# Minibinder variants against a CENP-V/GFA domain protein

The target was a CENP-V/GFA domain-containing protein from Sphingomonadales.

Target sequence: MPTTITGGCRCGQLRYRFEQDGPLLNYCCHCIDCQKSTASAFADQVIVSTDALTLTGRNMTFSTERPSGGTTINRHCPDCFSRVCNANTVYPAMTIVRGGTLDDPSGLEPFAHMWSSRKRSWIAIDHGVPTFPESPDPAEFMRLAMARRAG

Starting binder: QEEKEKERREARELMEEAFAIMLNNKDGSPETREKEVEELLEEFEEKHKDGKAREALDFLFEFLQ

All structures and binding outcomes here were computed, and none was measured experimentally.

## Hydrophobic contacts on the three helices

According to the prediction, the variant with Leu41 to Phe and Leu64 to Phe bound worse than the starting design, the first incumbent. Phe41 traded target Arg143 for Pro138, while Phe64 kept target Tyr27 and Phe141 and added Met94 and Met114. Binder Arg12 and Glu16 lost target Tyr91, so the extra bulk may have disturbed the fit elsewhere.

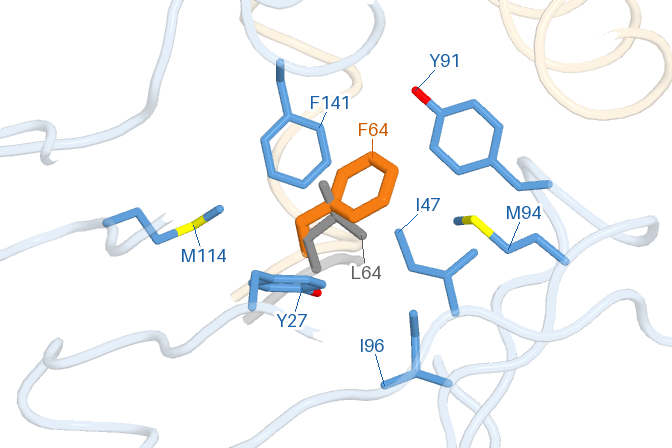
Leu64 to Phe near target Tyr27, Met94, Met114 and Phe141, with the old side chain gray, the new one orange and target residues blue. Each close-up shows one of several predicted models, with close polar atoms joined by dashes; a bond that most other predictions lack is treated as absent in the text.

With Leu23 to Phe applied, predicted binding was reduced. Leucine had rested against target Ile47, Ser49 and Met94. The ring gave up Met94 for Leu25 and Arg149, and binder Asn25 lost its hydrogen bond to target Arg149. The smaller side chain apparently fitted better.

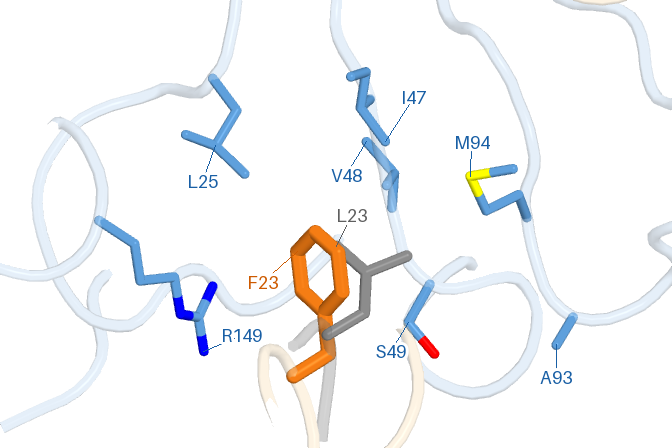
Leu23 to Phe with target Leu25, Ile47, Ser49, Met94 and Arg149.

In modelled binding, the Leu60 to His variant was improved, and it became the incumbent. Leucine had touched only target Tyr91. In a shifted pose, histidine met target Cys29, Cys31 and Trp115, hydrogen bonding to the last. A ring that can both pack and hydrogen bond plausibly suited this patch.

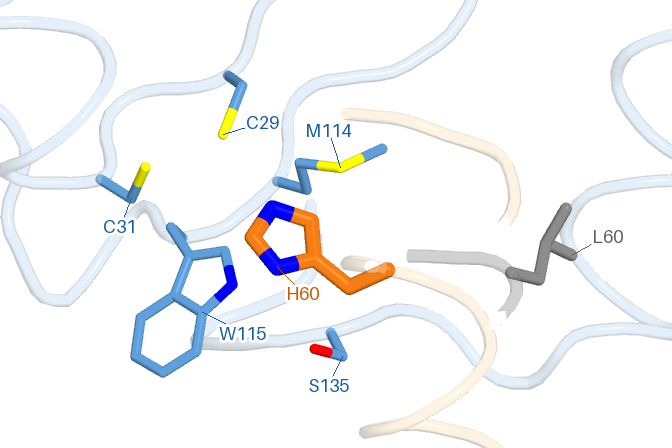
Leu60 to His with target Cys29, Cys31 and Trp115.

The variant with Met15 to Trp, Phe19 to Leu and Leu64 to Arg was expected to bind on par with the incumbent and was set aside. Trp15 added target Tyr91 and Met142 to its Pro138 contact, while Leu19 lost Tyr91. Arg64 abandoned leucine's packing and backbone hydrogen bonds around target Tyr27 and Gln45. Gains and losses may have cancelled.

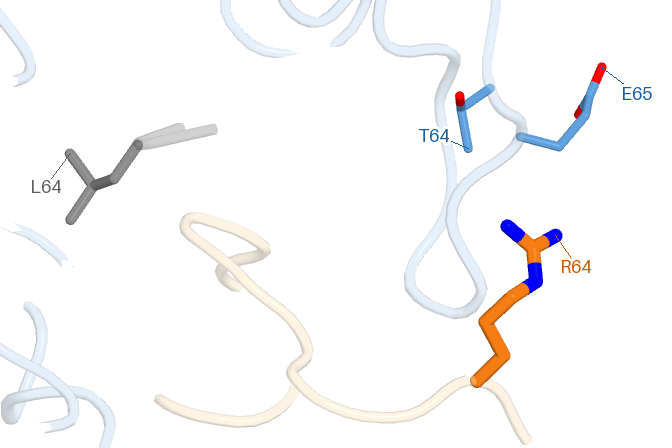
Leu64 to Arg with target Thr64 and Glu65.

## The target's last helix and the Tyr91 loop

For Arg33 to Leu, Glu38 to Asp and Ala56 to Val together, the computed verdict was strongly destabilizing for binding. Leu33 removed a like charge beside target Arg149 but hardly reached that residue, and position 56 stayed out of contact. The shorter Asp38 lost glutamate's salt bridge to target Arg143, a plausible but unisolated cause.

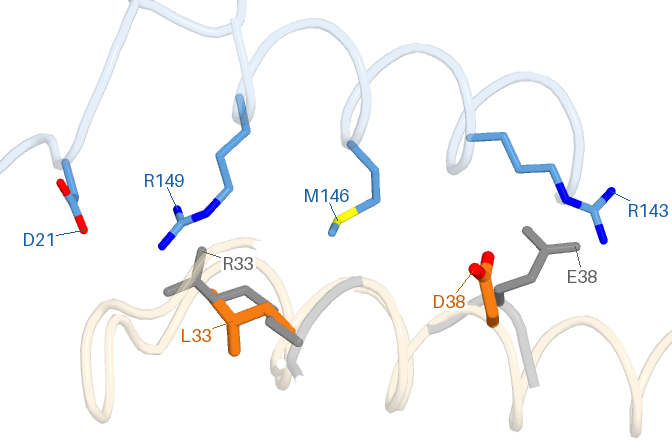
Arg33 to Leu and Glu38 to Asp with target Arg143, Met146 and Arg149.

The model had the variant with Arg12 to Glu and Phe63 to Met binding much like the incumbent, which stayed. Position 12 touched target Val90 with either charge. In a shifted pose, Met63 spread from target Tyr91 to neighbours including Ser68, Asn88 and Val90. Binder Phe59 lost target Pro136, Pro138 and Phe141, perhaps offsetting that gain.

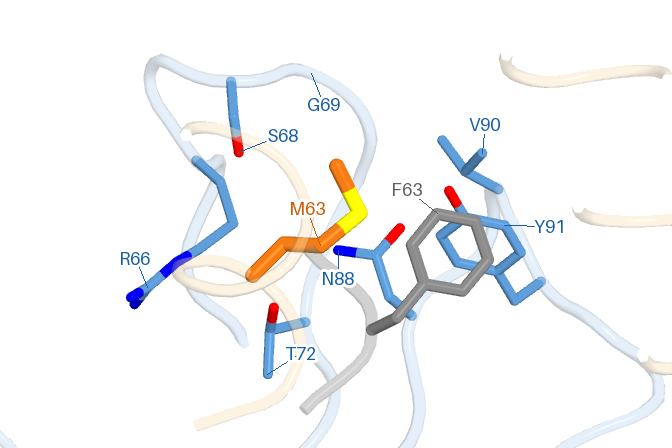
Arg12 to Glu's companion mutation, Phe63 to Met, with target Ser68, Thr72, Asn88, Val90 and Tyr91.

With Met15 to Trp, Arg33 to Gln and Phe61 to Met applied, predicted binding fell sharply. Trp15 again reached target Tyr91 and Met142, and Gln33 hydrogen bonded to target Arg149. The pose shifted, taking position 61 from target Arg66 and Asn88 to Pro136, Pro138 and Phe141. These reasonable-looking contacts did not explain so large a drop.

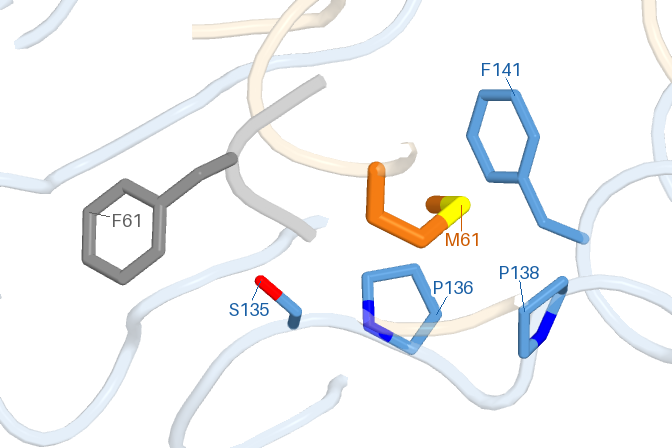
Phe61 to Met with target Pro136, Pro138 and Phe141.

The variant with Arg12 to Gly and Glu42 to Tyr was impaired in modelled binding. Gly12 lost the contact with target Val90, and Tyr42, like the glutamate, only grazed target Arg143. Since glutamate had been tolerated at position 12, the cost may have come from removing the side chain or from glycine loosening the helix.

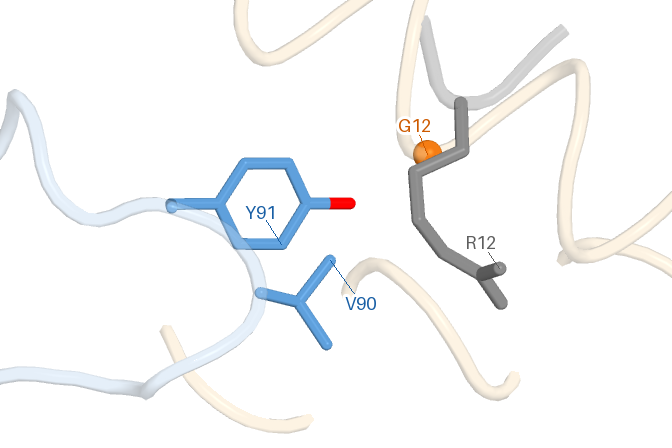
Arg12 to Gly with target Val90 and Tyr91.

Phe63 to Met alone was expected to bind on par with the incumbent and was not kept. The flexible chain left target Tyr91 for Ala87, Asn88, Met94 and Ile96, with a backbone hydrogen bond to Asn86. Binder Phe59 again lost the two target prolines, suggesting an even exchange.

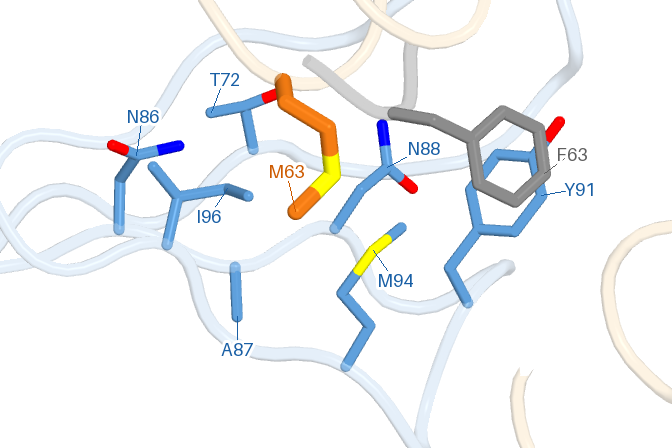
Phe63 to Met with target Asn86, Asn88, Tyr91, Met94 and Ile96.

The computed verdict on Leu41 to Met, Ala56 to Leu and Phe59 to Ile was a large loss of binding. Met41 kept target Ala139 but lost Met142 and Arg143, and Leu56 found no partner. Ile59 lost phenylalanine's contacts with target Pro136, Pro138 and Phe141, and binder His60 left target Trp115. Packing was lost with little in return, which probably mattered.

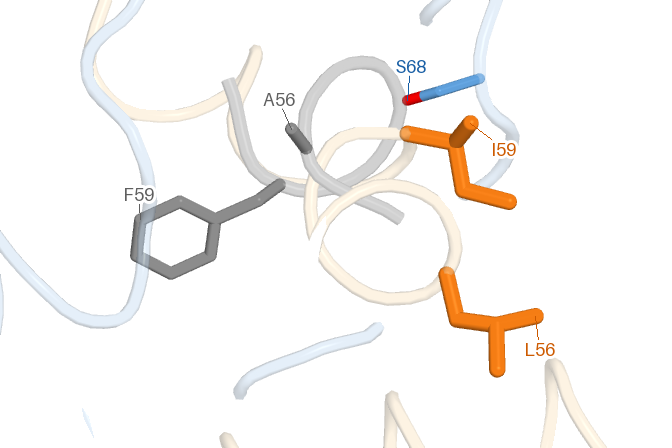
Phe59 to Ile and Ala56 to Leu with target Ser68.

## The surface around target Met94 and Met142

According to the prediction, the variant with Met22 to Ile, Arg33 to Leu and Phe63 to Met bound worse than the incumbent. Ile22 preserved methionine's contacts with target Met142, Ala145, Met146 and Arg149, while Met63 added target Asn88 and Thr72 in a shifted pose. Leu33 only brushed the target. Every variant replacing Arg33 had fared worse, hinting that it was useful despite its charge, though it was never changed alone.

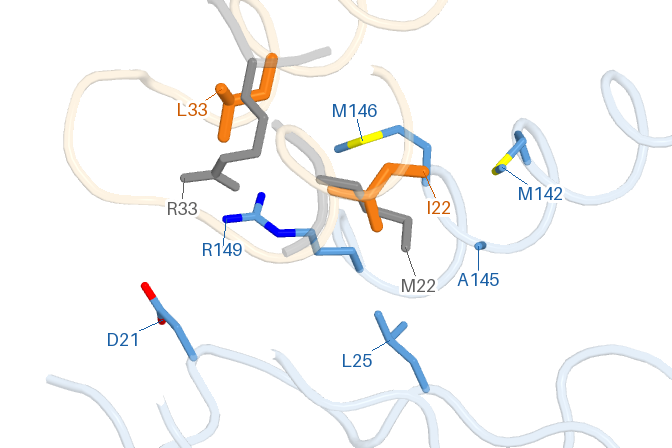
Met22 to Ile and Arg33 to Leu with target Met142, Ala145, Met146 and Arg149.

With Phe19 to Trp, Met22 to Ile and Phe59 to Ser applied, predicted binding was enhanced, and this variant became the incumbent. Trp19 kept target Met94 and Met142 and exchanged Tyr91 for Ile47, Phe141 and Ala145. Ile22 retained the old contacts. The pose shifted, and Ser59 left the proline patch to hydrogen bond with target Tyr91. The larger indole plausibly filled the hydrophobic surface better, although no mutation could be credited separately. Binder His60 lost target Trp115, so that contact was evidently dispensable.

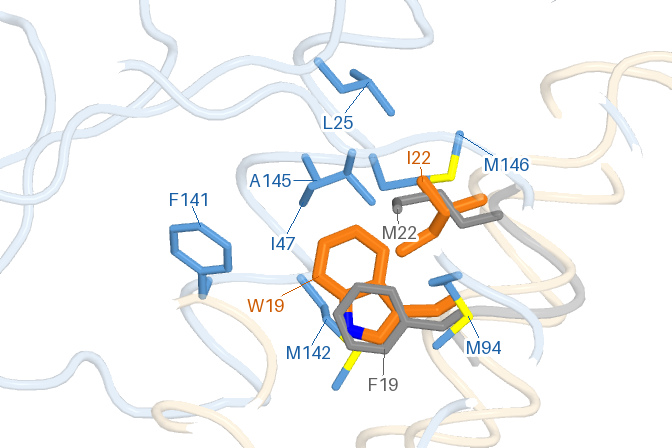
Met22 to Ile and Phe19 to Trp with target Ile47, Met94, Phe141, Met142 and Ala145.

In modelled binding, the variant with Val37 to Leu, Leu41 to Tyr and Phe44 to Thr was severely impaired. Position 37 kept target Met146. Tyr41 hydrogen bonded to the backbone of target Met142 but lost Ala139, and the small Thr44 lost target Pro138 and barely reached Ala139. One polar bond apparently could not replace this hydrophobic cover.

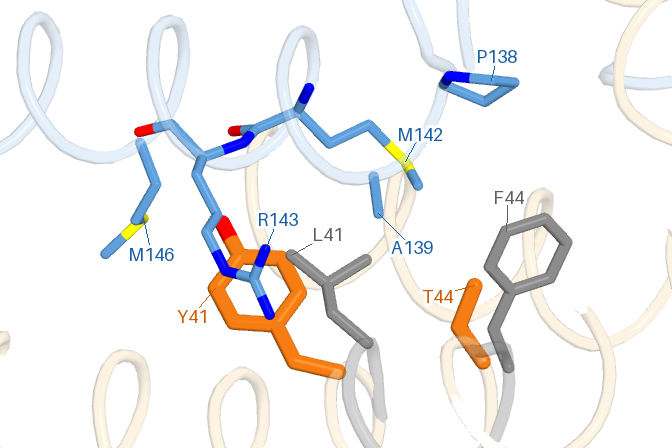
Leu41 to Tyr and Phe44 to Thr with target Pro138, Ala139, Met142 and Arg143.

The variant with Leu57 to Lys and Phe63 to Met was expected to bind more strongly than the incumbent and replaced it. Lysine's long chain kept target Pro138 and added Ser135. Met63 touched the same target residues as phenylalanine: Asn88, Tyr91, Met94 and Ile96. Its earlier neutrality pointed toward Lys57, but the background had since changed, leaving the credit uncertain.

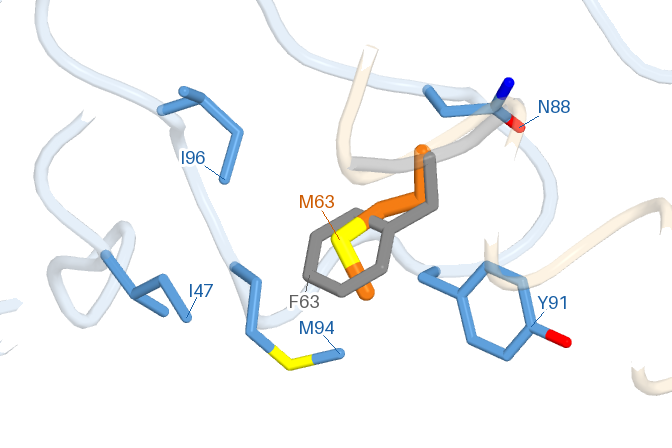
Phe63 to Met with target Asn88, Tyr91, Met94 and Ile96.

For Met15 to Ile, the computed verdict was stabilizing for binding, and the mutation was carried forward. Both side chains touched target Tyr91, Pro138 and Met142, so the contacts alone did not explain the gain. The less flexible, branched isoleucine may have fitted that space more snugly.

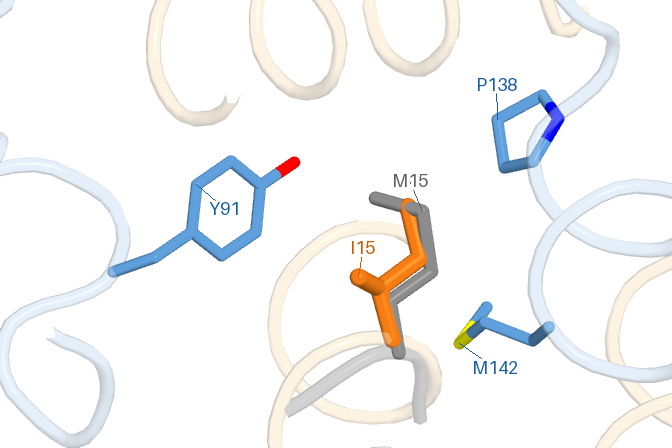
Met15 to Ile with target Tyr91, Pro138 and Met142.

## The binder's first helix and adjoining loop

The model had the Asn25 to Gly variant binding no differently from the incumbent, which was retained. Glycine gave up asparagine's hydrogen bonds to the backbone of target Glu19 and Asp21, and its contact with Gln20. These polar loop contacts probably contributed little, since water can form similar bonds.

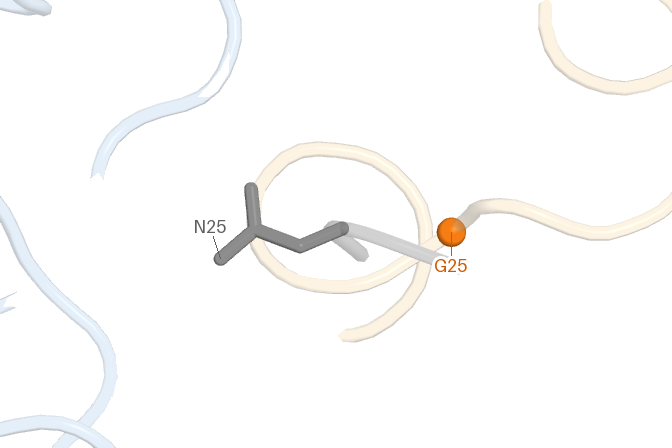
Asn25 to Gly, with no target residue close enough to be drawn.

With Trp19 to Glu applied, predicted binding was greatly reduced, and the incumbent stood. Glutamate kept target Met94 and Met142 but lost Ile47, Phe141 and Ala145. It likely both underfilled the site and placed a charge among nonpolar side chains.

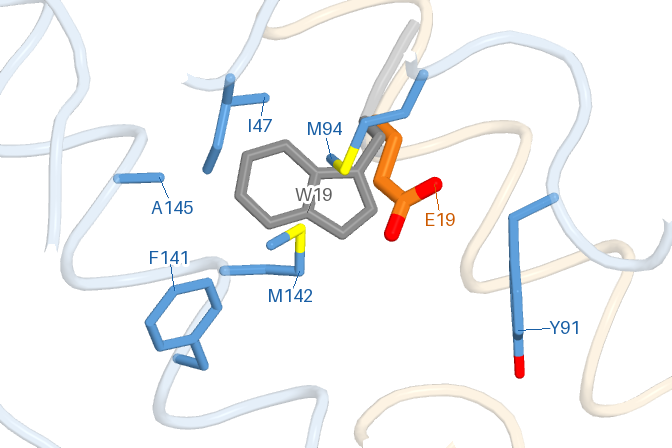
Trp19 to Glu with target Ile47, Met94, Phe141, Met142 and Ala145.

## What the target wants from a binder

The best design carried Met15 to Ile, Phe19 to Trp, Met22 to Ile, Leu57 to Lys, Phe59 to Ser, Leu60 to His and Phe63 to Met. It was predicted to bind far better than the start, with a confidently modelled interface.

Final binder: QEEKEKERREARELIEEAWAIILNNKDGSPETREKEVEELLEEFEEKHKDGKAREAKDSHFEMLQ

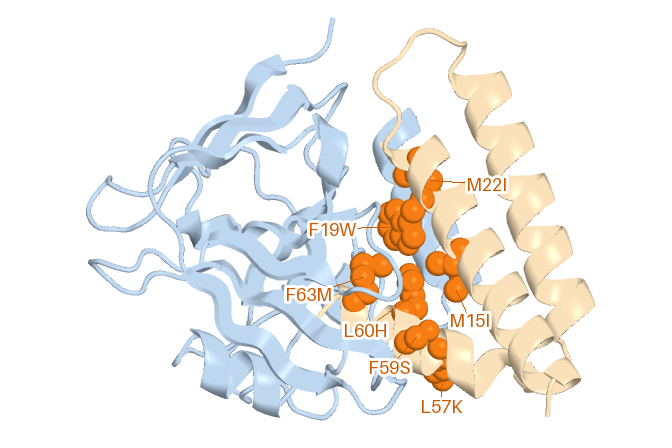
The final complex, with the target pale blue, the binder pale orange and side chains that differ from the start as orange spheres.

The predictions favored a hydrophobic centre, with a large aromatic at binder position 19 against target Ile47, Met94, Phe141 and Met142, flanked by aliphatic side chains at 15, 22 and 23. On the second helix, they favored keeping binder Leu41 and Phe44 over target Pro138 to Arg143, along with the Glu38 salt bridge to target Arg143 and binder Arg33, though all this evidence came from combined mutations.

On the third helix, histidine was preferred to leucine at position 60 and finally lay against target Pro138 and Phe141. Position 63 accepted methionine or phenylalanine. Binder Ser59, hydrogen bonded to target Tyr91, and binder Lys57, along target Ser135 to Pro138, arrived in improved combinations. The side chain of binder Asn25 appeared dispensable.

The predictions argued against a negative charge at 19 and a phenyl ring at 23 and, less certainly, against glycine at 12 or replacing Leu41. Additional contacts did not reliably mean stronger predicted binding.